# A nanobody on the helical face of a MurR/RpiR regulator

The nanobody covered a largely helical surface of a MurR/RpiR family transcriptional regulator from Clostridioides difficile, where nonpolar side chains lay among charged and polar ones. All structures and effects below are a structural model's predictions, plausible but never measured.

Target: MRLESLVNQNYDNLNENDKIIIKQILICQREYRNFSCEKIANECNVSRATLLRLCRQIGLASFSDLKYVLQNNQLEFVNNDNNFH

Starting nanobody: QVQLVESGGGSAQPGGSLRLSCAVSGSTDDTFAMGWFRQAPGKQRELVARIFIDGDNTNYADSVKGRFTISRDNGWNTVYLQSNSLKPEDSAVYYCNVAIVPDNNLSIFEYWGQGTQVTVSS

Predicted starting complex, target first:
């Protein structure tokens, strides 16, 4: 399941700070898929405990589940008037 | 409909500095982050630096930490990359990027500039 789908299913239950962290992870998926969970937490300026709590809020039981979703996600550029290739 | 125009690229000696600028215009509501990426010939595009609108959090590639600084103006109409202690490995086309994440559907929209060449002599 894509990270976007997990987030969308749970988004209205997140507080505003959690939404900010989640949006950061969503746009940084290409970079974060190879990071340790400690590095992801550091990049988001949160504790590992906060990151784990957020994972659980979107239906992931562990950091390993987060890493699996990030590593199996395919990211697409959204086309506008400025195509990049 | 966001338009991005990079400037400030060019040639530098090793140890030199360049300041890149990116002018941002158009429909910029819901902007979440602005950043700089680079692509050298035969390599994949890589993140250089990103700044997030909420909280002014910044992320840097490990290869540029301590040498490059991302910043922005108060109106978020311009994003800058101060590139110090330049190395030949920093030679690439540098692209400005804007990420928009509307609150109501979590779609991610990214906009890219045309790029500016940075060349650091060996």
């Amino acid at each position: 399941m894509r990270l976007e789908s997990l987030v969308n299913q749970n988004y209205d239950n997140l507080n505003e700070n959690d939404k900010i962290i989640i949006k950061q992870i969503l746009i940084c998926q290409r970079e974060y898929r190879n990071f340790s969970c400690e590095k992801i937490a550091n990049e988001c300026n949160v504790s590992r405990a906060t990151l784990l709590r957020l994972c659980r809020q979107i239906g992931l039981a562990s950091f390993s589940d987060l890493k699996y979703v990030l590593q199996n996600n395919q990211l697409e550029f959204v086309n506008n008037d400025n195509n990049f290739h | 409909q966001v338009q991005l125009v990079e400037s400030g690229g060019g040639s530098a000696q090793p140890g030199g500095s360049l300041r890149l600028s990116c002018a941002v215009s158009g429909s910029t509501d819901d902007t979440f982050a602005m950043g700089w990426f680079r692509q050298a010939p035969g390599k994949q595009r890589e993140l250089v630096a990103r700044i997030f609108i909420d909280g002014d959090n910044t992320n840097y590639a490990d290869s540029v930490k301590g040498r490059f600084t991302i910043s922005r103006d108060n109106g978020w109409n311009t994003v800058y990359l101060q590139s110090n202690s330049l190395k030949p490995e920093d030679s690439a086309v540098y692209y400005c990027n804007v990420a928009i994440v509307p609150d109501n559907n979590l779609s991610i929209f990214e906009y890219w500039g045309q790029g500016t060449q940075v060349t650091v002599s060996s």

Residues are numbered sequentially along each chain, not by an antibody scheme. Mutations were always in the binder, and each mutant was built from and compared with the reference, the best design up to that point.

## CDR3 and CDR2 on the helices

My guess from the model is that I108->V strengthened binding. Both side chains lay against target L26 and I27, so this CDR3 position kept its nonpolar contacts with one carbon fewer. Binder N59 also gained a hydrogen bond to target Q24, perhaps because the binder settled differently. V108 was carried forward.

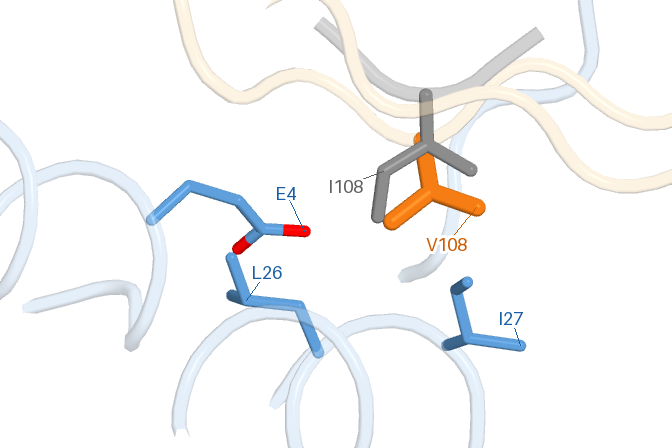
I108->V beside target E4, L26 and I27, with the old side chain gray, the new one orange and target residues blue. These views use one predicted model apiece and draw its polar contacts as dashes; the text follows the consensus of the predictions, so the two can differ.

N57->I was classed as affinity-reducing in the prediction. This CDR2 asparagine had hydrogen-bonded to target Q24, N45 and the backbone of E43, whereas isoleucine, lacking polar side-chain atoms, found no lasting partner. Binder F32 and D54 also left target I20, and new backbone bonds elsewhere apparently did not compensate.

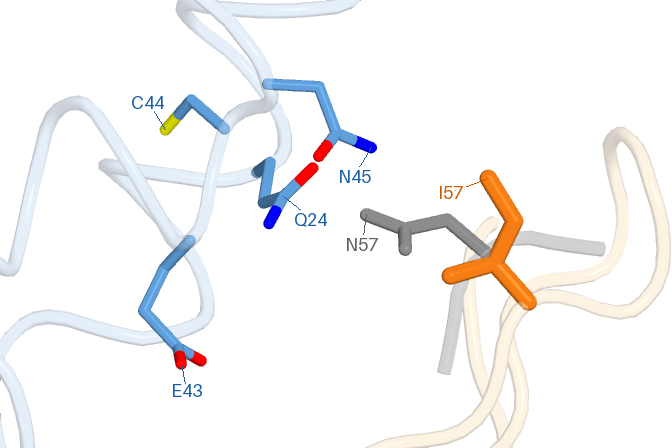
N57->I with target Q24, E43, C44 and N45.

V101->Q left the nanobody a much weaker predicted binder. The CDR3 valine had rested on target K23 and I27, but the mutant could not be placed reliably. A longer, polar side chain may have fitted this spot poorly.

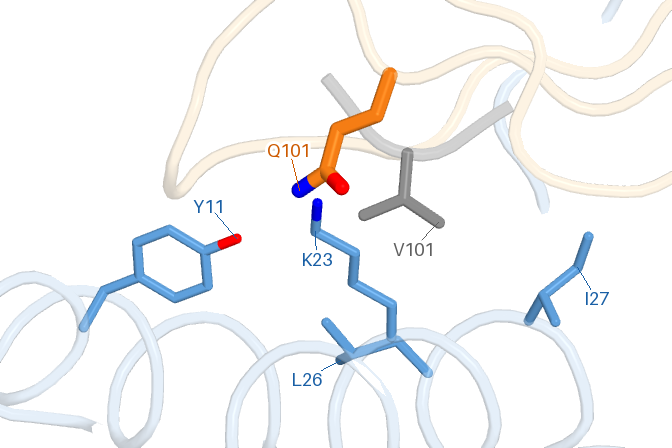
V101->Q with target Y11, K23, L26 and I27.

With F109->Y and E110->Q, the binder was predicted to hold the target less firmly. Neither aromatic residue at 109 made steady contact. E110 had formed a salt bridge with target R30 and a backbone hydrogen bond to N79, while neutral glutamine only grazed I27 and the C-terminal tail. The lost charge was a plausible cause, though it was not tested alone.

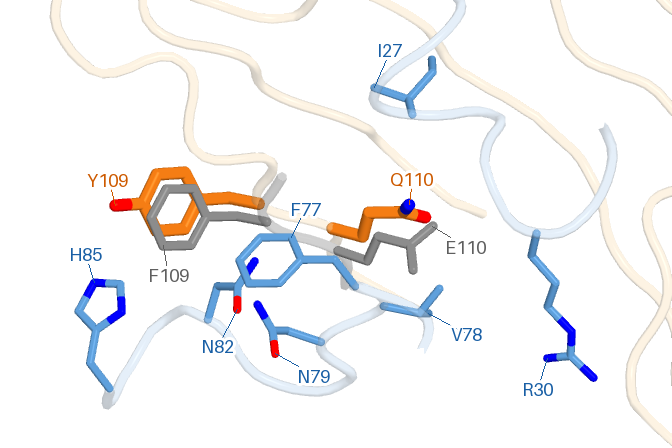
F109->Y and E110->Q with target I27, R30, F77, V78, N79, N82 and H85.

My reading of the model is that V101->Y with V108->R weakened binding. The tyrosine kept valine's packing, and the new side chains hydrogen-bonded to the backbones of target K23 and L26, respectively. However, position 108 stopped packing against L26, and the salt bridges from binder D103 to target K23 and binder E110 to target R30 disappeared. The added bulk may have displaced the loop.

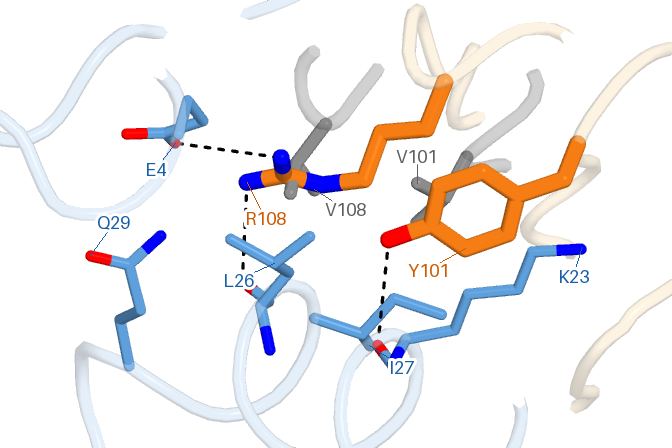
V101->Y and V108->R with target E4, K23, L26, I27 and Q29.

## Around target K23

The prediction for D103->F was reduced affinity. This CDR3 aspartate had paired with target K23 and hydrogen-bonded to Y11. Phenylalanine could do neither and merely brushed Y11, suggesting that the site suited a carboxylate better than a ring.

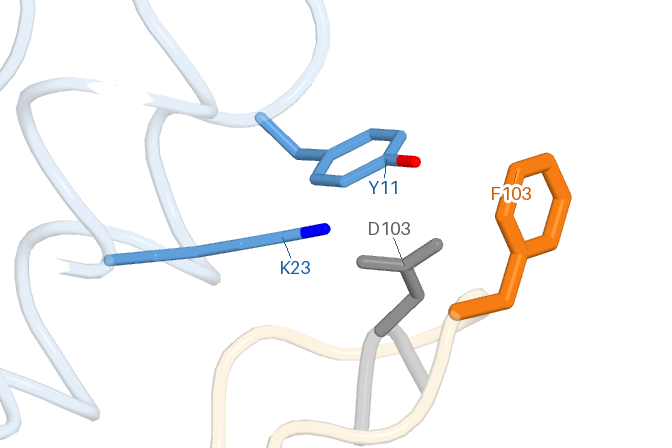
D103->F with target Y11 and K23.

F32->M with R50->G made for a far weaker binder in the model. F32, in CDR1, had covered target I20, K23 and I27, while R50, in CDR2, had lain across I27 and C28 and paired with E31. The mutant had no dependable pose, so the contacts could not separate the mutations' effects.

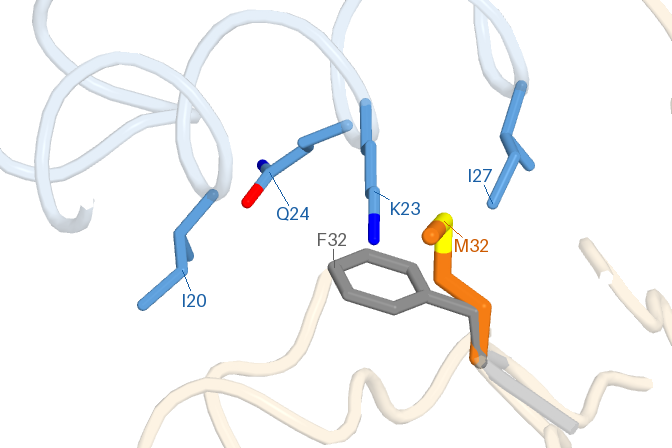
F32->M with target I20, K23, Q24 and I27, the mutant laid onto the earlier design's pose.

With F32->D and Y111->E, the modelled binder gripped the target more firmly. D32 exchanged the ring's packing for a salt bridge with target K23, while position 111 went from skimming target N79 to no steady contact. Binder V101 gained a backbone hydrogen bond to K23, and binder D103 now packed against target Y11. A second carboxylate at the lysine seemed the likeliest explanation, but neither mutation was isolated. Both were carried forward.

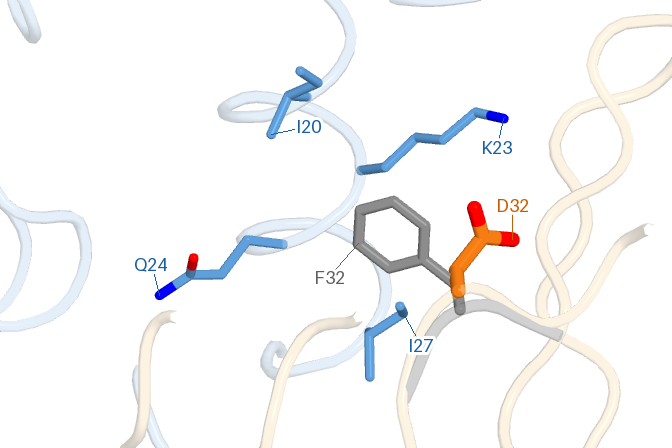
F32->D with target I20, K23, Q24 and I27.

## CDR2 and the edges of the site

On this new reference, my guess from the prediction is that N57->I left binding about unchanged. The hydrogen bonds to target Q24 and the E43 backbone were lost, but binder V108 and F109 picked up contacts with F77 and V78 in the target's tail. These may have offset the loss, which was also smaller than before because this reference lacked the bond to N45. N57 was retained.

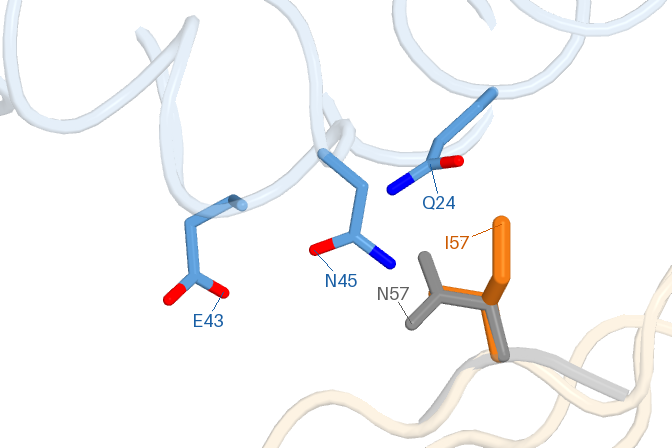
N57->I with target Q24, E43 and N45, the old binder laid onto the new pose.

D54->M with L106->E was classed as strongly affinity-reducing in the model. Binder D54 had leaned on target I20, which methionine scarcely reached. L106, in CDR3, had nestled against target V7, N8 and Y11, whereas glutamate only grazed R2 and E4, and the pose shifted. A charge probably suited the leucine's patch poorly, although M54 may have contributed.

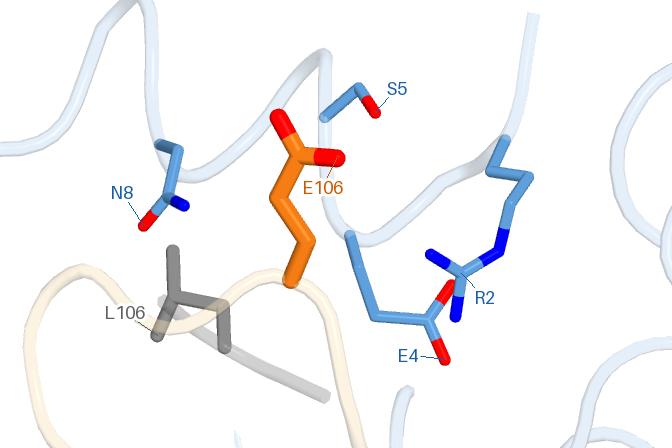
L106->E with target R2, E4, S5 and N8, the old binder laid onto the new pose.

R50->H with N59->Y left a much weaker binder by prediction. The shorter histidine lost the salt bridge to target E31 and hardly met I27 or C28. Tyrosine packed against target Y32 and E43 but lost the hydrogen bonds that N59 had made to them and to Q24. Either loss could have been responsible.

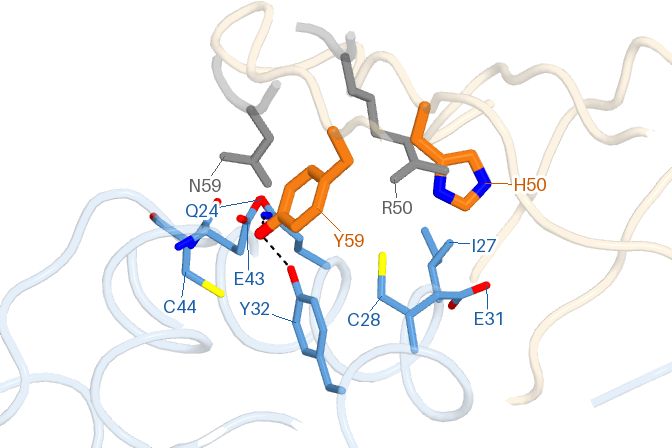
R50->H and N59->Y with target Q24, I27, C28, E31, Y32 and E43.

With N57->S, the binder was expected to hold less firmly. Serine was polar but apparently too short to keep the bonds to target Q24 and the E43 backbone. Nearby binder N59 also lost its bond to target Y32 and its packing against E43.

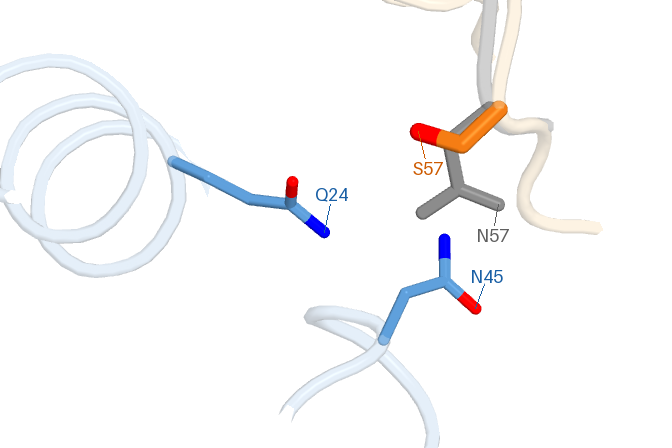
N57->S with target Q24 and N45, the old binder laid onto the new pose.

## Around target I27 and Q24

I infer from the model that A99->W with V101->E greatly weakened binding. Both original CDR3 side chains were small and touched target I27, and the mutant yielded no trustworthy pose. Crowding, or a charge against the isoleucine, could have explained this.

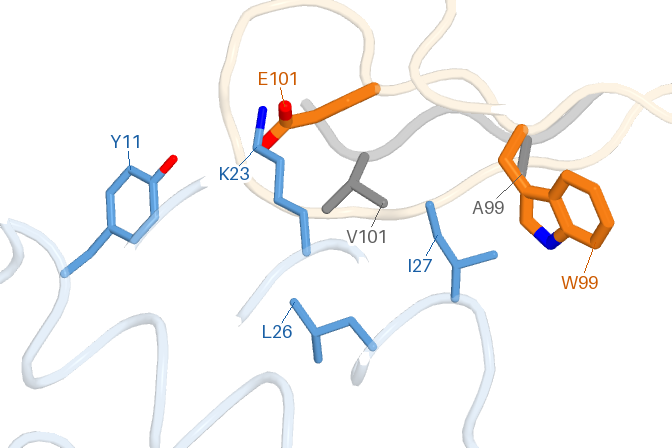
A99->W and V101->E with target Y11, K23, L26 and I27, the mutant laid onto the earlier design's pose.

For R50->M with F52->Y, the predicted class was affinity-reducing. Uncharged methionine could not pair with target E31 and only skimmed I27. Tyrosine kept the CDR2 ring on target Q24 and C28 but lost I27. Every mutant lacking R50 fared worse, though each carried a second mutation.

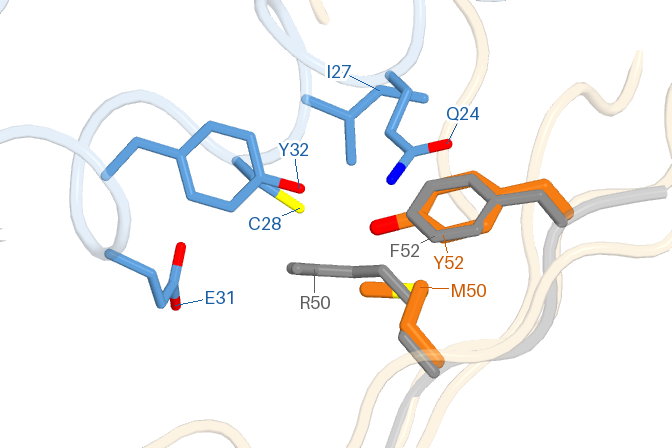
R50->M and F52->Y with target Q24, I27, C28, E31 and Y32.

N57->D with N104->H left the nanobody a weaker predicted binder. Position 104, in CDR3, only brushed target N8 either way. Aspartate lost N57's bonds to target Q24 and the E43 backbone, and binder N59 lost its bonds to target Y32 and that same backbone. The carboxylate lacked the amide's hydrogen-bond donor and may have been repelled by E43.

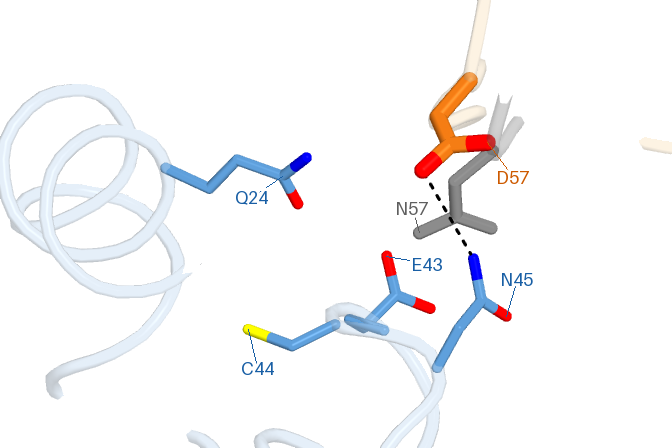
N57->D with target Q24, E43, C44 and N45.

With D32->L and V101->F, the modelled binder held the target far less firmly. Leucine packed against target K23 and I27 but gave up the salt bridge. Phenylalanine moved from I27 to L26 and lost V101's backbone bond to K23, while binder D103 stopped packing against target Y11. The lost charge and the added bulk could both have mattered.

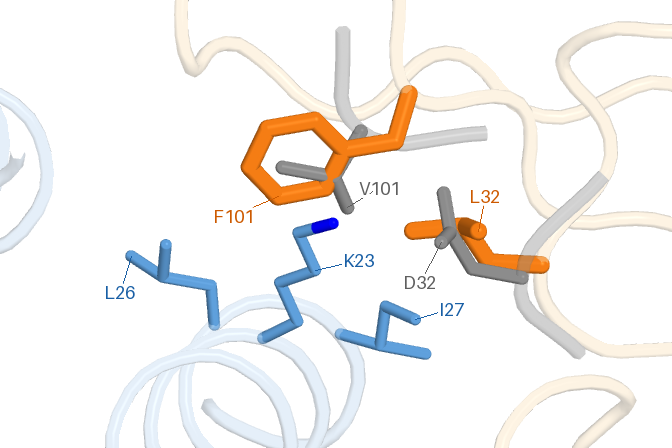
D32->L and V101->F with target K23, L26 and I27.

## The whole interface

The best design carried F32->D, I108->V and Y111->E. It was predicted to bind far better than the start, with moderate confidence in its interface.

Final nanobody: QVQLVESGGGSAQPGGSLRLSCAVSGSTDDTDAMGWFRQAPGKQRELVARIFIDGDNTNYADSVKGRFTISRDNGWNTVYLQSNSLKPEDSAVYYCNVAIVPDNNLSVFEEWGQGTQVTVSS

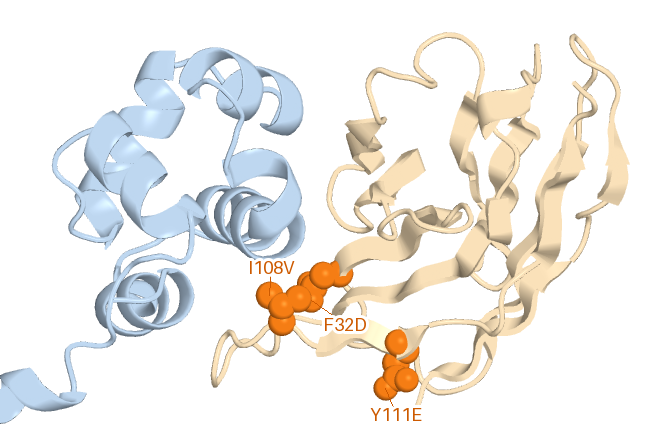
The final complex, with the target pale blue, the binder pale orange and side chains differing from the start as orange spheres.

The predictions favored compact nonpolar side chains over target L26 and I27, supplied by binder A99, V101 and V108, with F52 alongside and L106 on the target's V7 and Y11 patch. Around these they favored complementary charges: binder D32 and D103 at target K23, and binder R50 at target E31. Framework D62 and K65 paired with target K39 and E43 but were never varied. Near target Q24, Y32 and E43, the model favored the amides of binder N57 and N59, although isoleucine at 57 was tolerated in one background.

The predictions argued against enlarging binder positions 99, 101 or 108, putting a charge at 106, or removing the charges at 32, 50 and 103. Of these, only the cautions at 101 and 103 had support from single mutations.